The target is UPF0125 protein I596_2553, from Rhodanobacteraceae.

Target sequence: MAEPSIRVEIAYADAAHQFLAEHRFAAGTTLAQALEASEVDRICRITWRTLAVGVWSRQAAPDTVLADGDRIEIYRPLKADPKDARRRRAAKGKPPRQP

Starting binder sequence: SYEEEVRKEYDNLAGNLWVPQVTLAKAKRKARDSPERMKLLRAVGAKAKDVERAMAKVEKGDLAALDEALAAFAKLKEEDKKVDYEEIKKIPDQ

This is the structural model for those sequences.
């Protein structure tokens, strides 16, 4: 009793890349195994392990076991709370360096 | 610089917006025969348009509108939580 393969989509975007690809994996494949096999890090020049990841719009752990029809998502770092975002900008809002 | 940090946040938001929009498109194709699921998915889409409108202000030079875009994105995520993606993903592709 084992599905011979599962279909998994992987989605990621940044300013330079829009990555959307479908792969087939063995049943029992984890999110981390799928992302390593996809070569998304090389293609998009990222390190996915430093980013939040999810399945069908819900954050997920790298050891999550995938199901047929799953869509893996890789998210850019973003504070959804505007107060935190303003704090981060203020920390980096110094005037340009004077020559 | 402050302007460079705003650009970085804008780019990250754009990437974070694109991913749920392609997921939403797939969810709508799967759920198109369910008016109740489509109502929720359209509500999520409407919140995504709010984010896009605020981001357009940033593109025109209104850098303070980035705060509006981030707040709109938080509301998008709140609306998105109402969707039962576990049920939708099980609907066969057609």
């Amino acid at each position: 009793m084992a599905e011979p393969s599962i279909r998994v989509e992987i989605a990621y975007a940044d300013a330079a890349h829009q990555f959307l690809a479908e792969h087939r994996f063995a049943a029992g494949t984890t999110l981390a195994q799928a992302l390593e096999a996809s070569e998304v890090d090389r293609i998009c020049r990222i390190t996915w392990r430093t980013l939040a990841v999810g399945v069908w719009s819900r954050q997920a752990a790298p050891d999550t076991v995938l199901a047929d029809g799953d869509r893996i998502e890789i998210y850019r770092p973003l504070k959804a709370d505007p107060k935190d975002a303003r704090r981060r900008r203020a920390a980096k809002g110094k005037p340009p360096r004077q020559p | 610089s402050y302007e460079e940090e705003v650009r970085k946040e804008y780019d990250n938001l754009a990437g974070n917006l694109w991913v749920p929009q392609v997921t939403l498109a797939k969810a709508k194709r799967k759920a198109r025969d369910s008016p109740e699921r489509m109502k929720l998915l359209r509500a999520v889409g409407a919140k995504a348009k709010d984010v896009e409108r605020a981001m357009a202000k940033v593109e025109k030079g209104d850098l303070a509108a980035l705060d509006e875009a981030l707040a709109a994105f938080a509301k998008l995520k709140e609306e998105d939580k109402k969707v039962d993606y576990e049920e939708i993903k099980k609907i066969p592709d057609q």

All structures and binding effects described here are computed, not measured.

The first candidate, with threonine in place of Asn16 and serine in place of Phe73, is predicted to weaken binding greatly. In the starting binder, Asn16 hydrogen-bonds to the backbone of target Arg76, and both mutated residues rest against target Leu78. The candidate cannot be placed reliably on the target. Shorter side chains may leave this loop unsupported, but neither mutation can be blamed alone.

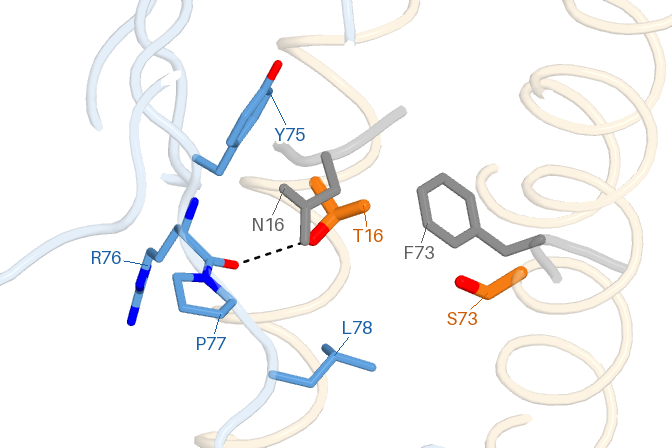
Threonine in place of Asn16 and serine in place of Phe73, with old side chains gray, new ones orange, and target Tyr75, Arg76, Pro77 and Leu78 blue. Dashes in these pictures mark polar contacts in a single prediction; the text follows the consensus of the predictions, so the two can differ.

Alanine in place of Glu5, together with asparagine in place of Asp67, is predicted to be neutral. The binder gives up salt bridges from Glu5 to target Arg88 and from Asp67 to target Arg86 and Arg89. These charge pairs appear dispensable, perhaps because water competes well for them.

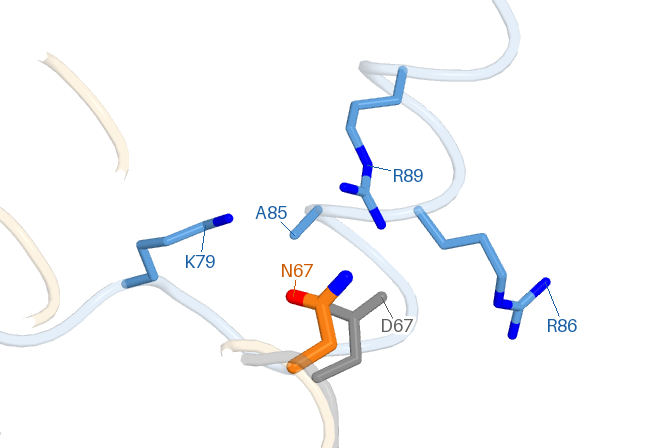
Asparagine in place of Asp67, near target Ala85, Arg86 and Arg89.

Tyrosine in place of Val19 is predicted to diminish binding. The valine, on the binder's first helix, sits against target strand residues Ala11, Tyr12 and Glu73. Tyrosine keeps target Glu73 and reaches Tyr75 but leaves both Ala11 and Tyr12, suggesting that its ring is too large to settle where valine does.

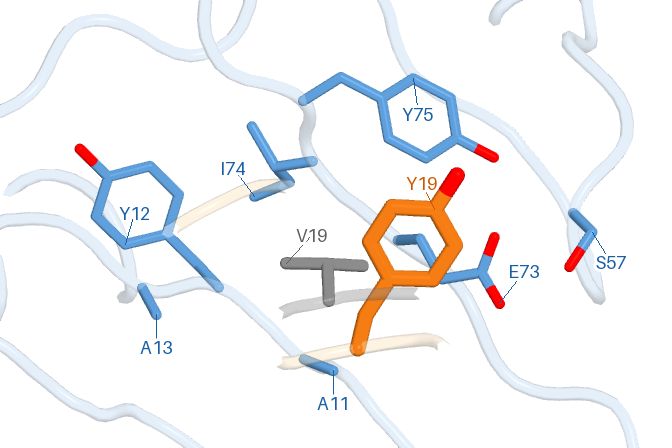
Tyrosine in place of Val19, with target Ala11, Tyr12, Glu73 and Tyr75.

A candidate carrying glutamine in place of Glu9 and tyrosine in place of Phe73 is predicted to leave binding essentially unchanged. Binder position 9 trades salt bridges with target Arg88 and Arg89 for contact with Leu78 and a hydrogen bond to the Lys79 backbone. The tyrosine, still aromatic, meets target Leu78 as phenylalanine does.

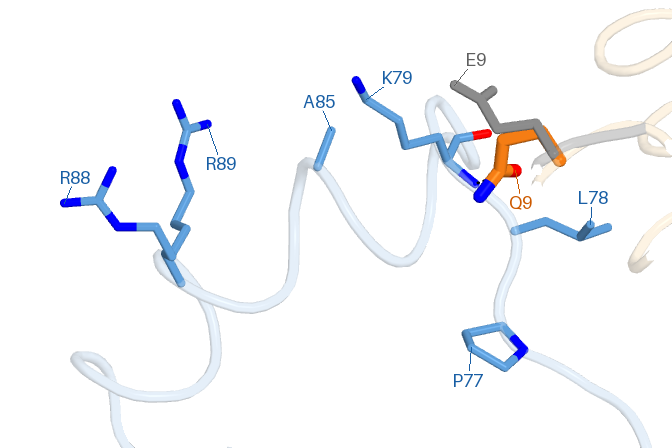
Glutamine in place of binder Glu9, among target Leu78, Lys79, Arg88 and Arg89.

Aspartate in place of Glu5 is predicted to be neutral. The charge is preserved, but the shorter side chain no longer holds target Arg88 or Arg89. This mutation isolates binder position 5 and implies that its salt bridge contributes little.

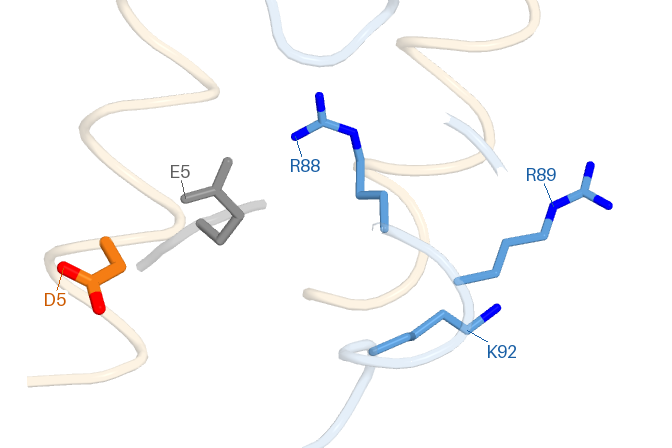
Aspartate in place of Glu5, beside target Arg88, Arg89 and Lys92.

With methionine in place of Trp18, binding is predicted to weaken. The tryptophan spreads across target Tyr12, Ala13 and Gln18, whereas methionine retains only Ala13 and Gln18. Both side chains are hydrophobic, but a narrow, flexible chain probably covers this surface less well than a broad, rigid ring.

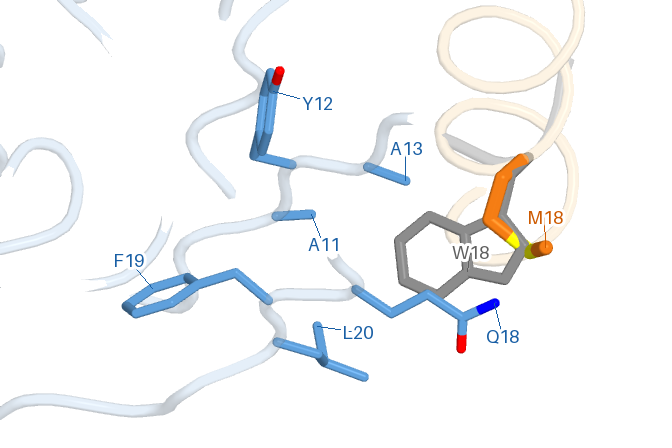
Methionine in place of Trp18, with target Tyr12, Ala13, Gln18 and Leu20.

Combining tyrosine in place of Leu13 with tyrosine in place of Lys26 is predicted to be strongly deleterious. In the parent sequence, the best design so far, Leu13 touches target Leu78, while Lys26 forms a salt bridge with target Glu9 and lies along Trp56 and Arg71. No dependable bound arrangement emerges for the candidate. Crowding by either ring or loss of the positive charge could be responsible.

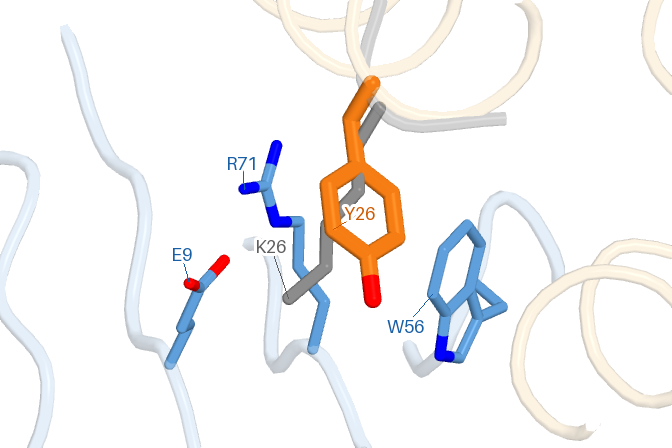
Tyrosine in place of Lys26, overlaid on the parent complex near target Glu9, Trp56 and Arg71.

Leucine in place of Ala71 is predicted to make little difference to binding. The alanine, on the binder's third helix, only grazes target Pro82. Leucine reaches target Arg89, but binder Leu66 loses its own contact with that arginine, so the extra bulk may merely redistribute the packing.

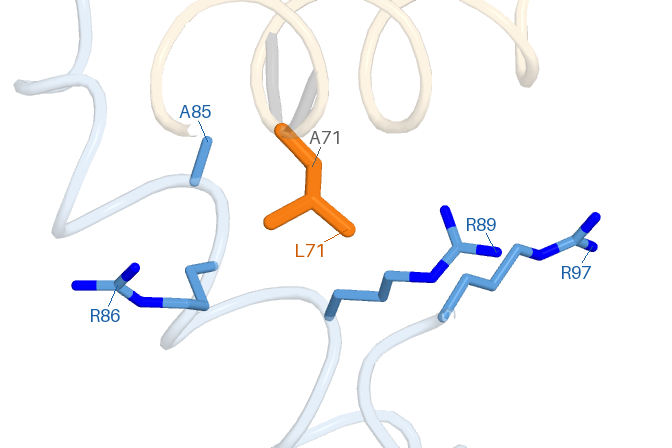
Leucine in place of Ala71, with the parent binder overlaid on the candidate complex near target Ala85, Arg86 and Arg89.

Arginine in place of Val19 is predicted to diminish binding sharply. It gains a salt bridge with target Glu73 and a hydrogen bond to Ser57, yet abandons Ala11 and Tyr12. Binder Lys26 also loses its packing against target Glu9 and Arg71. The new polar bonds apparently cannot repay the cost of fitting a long, charged side chain into a space suited to a compact, nonpolar one.

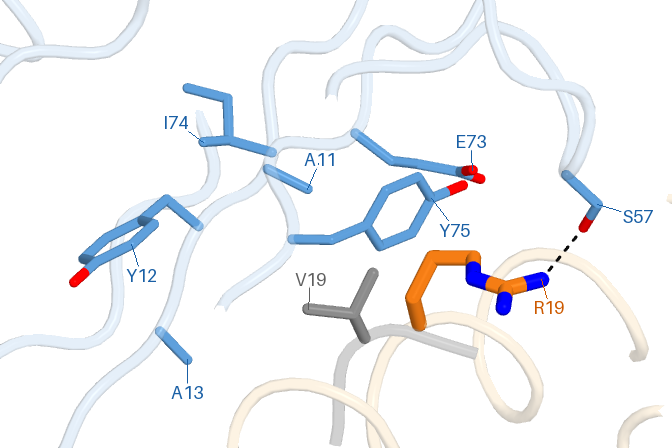
Arginine in place of Val19, with target Ala11, Tyr12, Ser57 and Glu73.

Threonine in place of Val22 is predicted to strengthen binding, and this candidate replaces the starting design as the parent sequence. With valine, the hydrogen bond to target Arg71 relies on the binder's backbone. Threonine has nearly the same shape but offers the arginine a side-chain hydroxyl, a plausible source of the gain. The surroundings also adjust: the backbone of binder Val19 bonds to Arg71, and binder Lys26 no longer holds its positive charge close to that of the arginine.

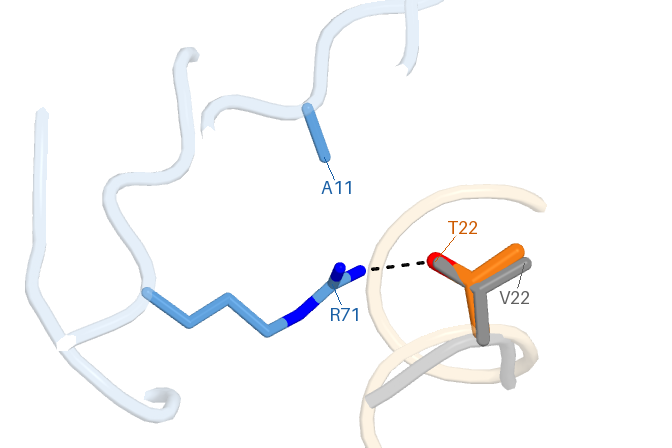
Threonine in place of Val22, beside target Ala11 and Arg71.

On this background, aspartate in place of Tyr2 is predicted to be neutral. Neither residue, near the beginning of the binder's first helix, touches the target consistently, which fits the indifference to such a different side chain.

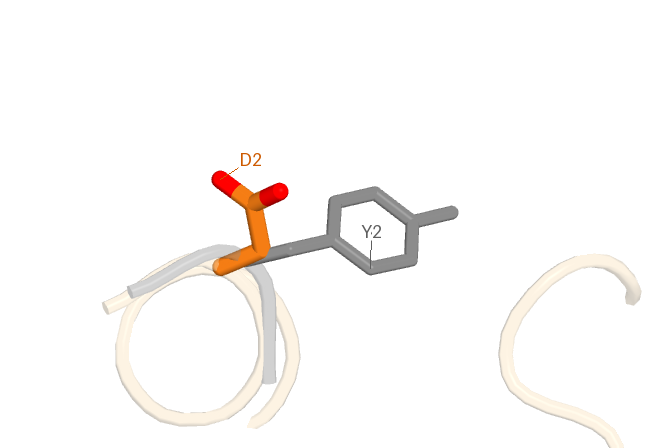
Aspartate in place of Tyr2, with no target residue near enough to be drawn.

Phenylalanine in place of Asn12 is predicted to be deleterious. The asparagine hydrogen-bonds to target Arg76 and the backbone of Pro77. The ring cannot make these bonds and leans instead on target Leu78 and Lys79, while binder Leu13 and Glu9 lose their respective contacts with those residues. This part of the target loop seems to need a polar partner more than added hydrophobic bulk.

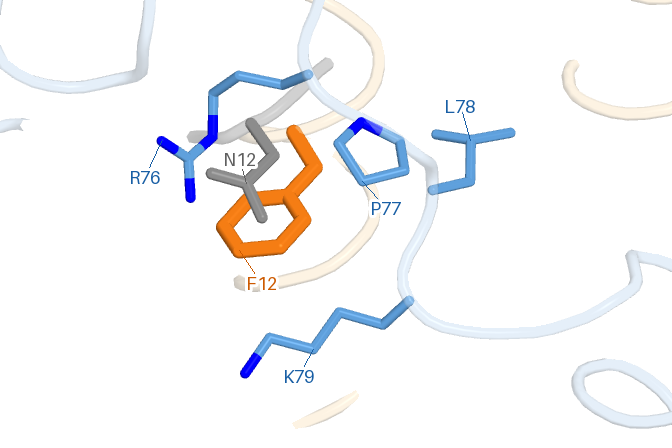
Phenylalanine in place of Asn12, along target Arg76, Pro77, Leu78 and Lys79.

For leucine in place of Asp67, the prediction is essentially unchanged binding. In the current parent sequence the aspartate already lacks a stable partner on the target, and leucine finds none either. An acidic residue again appears unnecessary here.

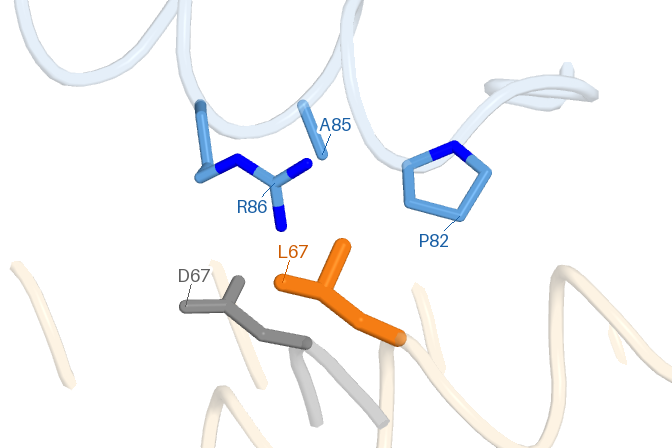
Leucine in place of Asp67, near target Pro82, Ala85 and Arg86.

Aspartate in place of Thr23 is predicted to weaken binding severely. The threonine nestles against target Trp56 and Arg71 and hydrogen-bonds to Arg71 and Glu73. The candidate's position on the target is uncertain, so an explanation must be inferred from the parent. Aspartate lacks both the methyl group and the hydrogen-bond donor of threonine, and it would bring a negative charge next to target Glu73.

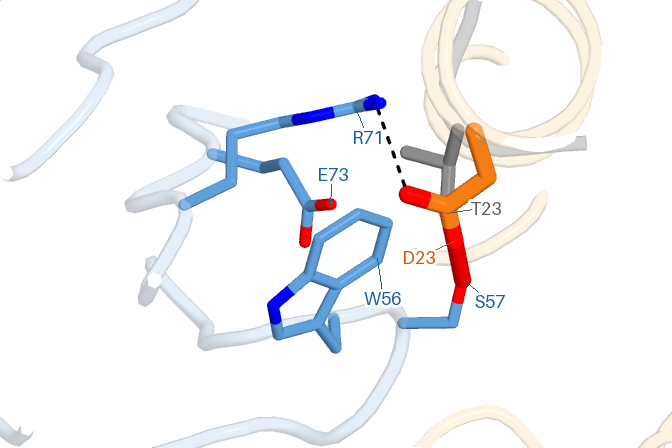
Aspartate in place of Thr23, with target Trp56, Ser57, Arg71 and Glu73.

Phenylalanine in place of Pro20, paired with lysine in place of Arg37, is predicted to boost binding, and both mutations enter the parent sequence. The proline has no lasting target contact, the phenylalanine only brushes target Ser57 and Tyr75, and position 37, on the second helix, makes no regular contact in either form. Elsewhere, binder Asn16 and Val19 gain contact with target Tyr75, and Val19 with target Ala13, although binder Trp18 leaves target Tyr12 and Val19 loses its backbone bond to target Arg71. Removing a proline may let the first helix seat differently, but the effects of the two mutations cannot be separated.

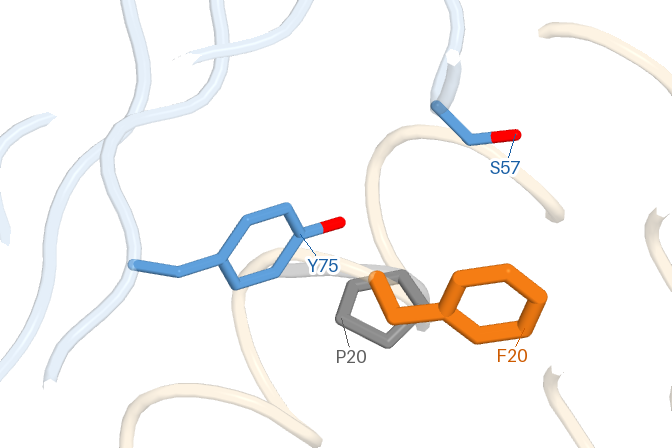
Phenylalanine in place of Pro20, beside target Ser57 and Tyr75.

Leucine in place of Val19 and methionine in place of Phe73 are together predicted to be neutral. Leucine keeps target Ala11, Glu73 and Tyr75, loses Tyr12 and Ala13, and bonds through its backbone to Arg71. Methionine makes only faint contact with target Leu78. Both mutations preserve nonpolar character, which may explain why they are tolerated, and neither is retained.

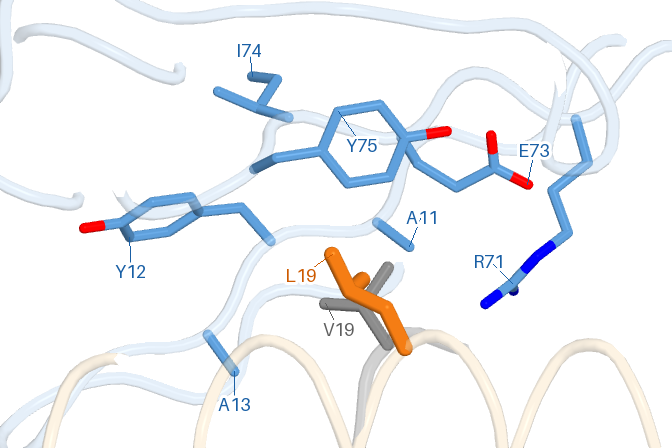
Leucine in place of Val19, with target Ala11, Arg71, Glu73 and Tyr75.

Isoleucine in place of Val19 is predicted to leave binding about the same, so the parent sequence stands. Isoleucine holds target Tyr12, Glu73 and Tyr75 and adds a bond from its backbone to Arg71, but loses Ala11 and Ala13. Binder Thr23 no longer lies against target Arg71, and binder Asp93 loses its salt bridge with target Arg7. A slightly larger aliphatic residue seems to fit without offering an advantage.

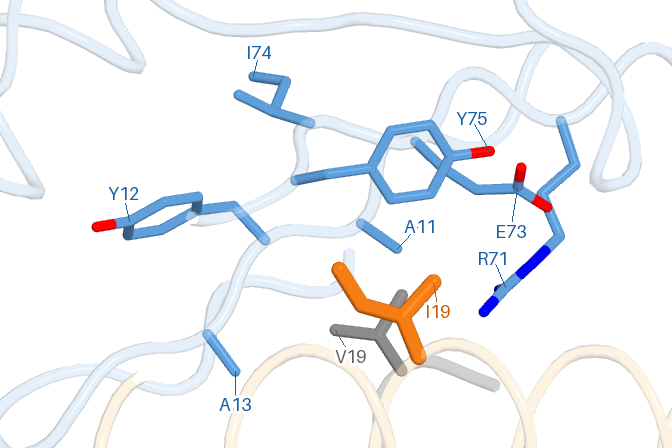
Isoleucine in place of Val19, with target Tyr12, Arg71, Glu73 and Tyr75.

The best design overall carries threonine in place of Val22, phenylalanine in place of Pro20 and lysine in place of Arg37. Together these are predicted to strengthen binding greatly relative to the start, and the interface is modelled with confidence.

Final binder sequence: SYEEEVRKEYDNLAGNLWVFQTTLAKAKRKARDSPEKMKLLRAVGAKAKDVERAMAKVEKGDLAALDEALAAFAKLKEEDKKVDYEEIKKIPDQ

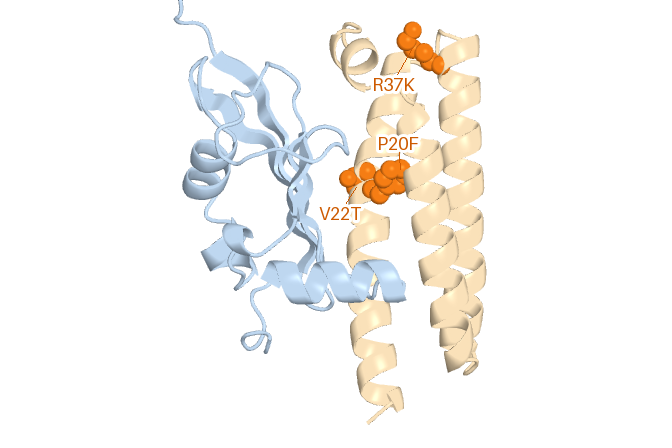
The whole final complex, with the target pale blue, the binder pale orange and the side chains that differ from the start as orange spheres.

The predictions favor a binder whose first helix lies across the target's strands and the loop from Arg76 to Lys79. On that helix they favor a broad aromatic residue at position 18, a compact aliphatic residue at 19, and threonines at 22 and 23 to hydrogen-bond with target Arg71 and, from 23, Glu73. Asparagine at binder position 12 supplies hydrogen bonds to the target loop. Support for keeping binder Leu13, Asn16 and Lys26, and a large, mostly nonpolar residue at 73, comes only from paired mutations, as does support for Phe20 with Lys37. Binder Asp80, Tyr85 and Lys89 engage the target loop from Trp56 to Arg58 in the model, although their importance is untested.

The mutations to avoid, by the same predictions, are those that put a large ring or a long, charged side chain at binder position 19, an acid at 23, a nonpolar ring at 12 or a slimmer residue at 18. Little is predicted to be gained at binder positions 2, 5, 67 and 71, or from salt bridges to the target's Arg86, Arg88 and Arg89.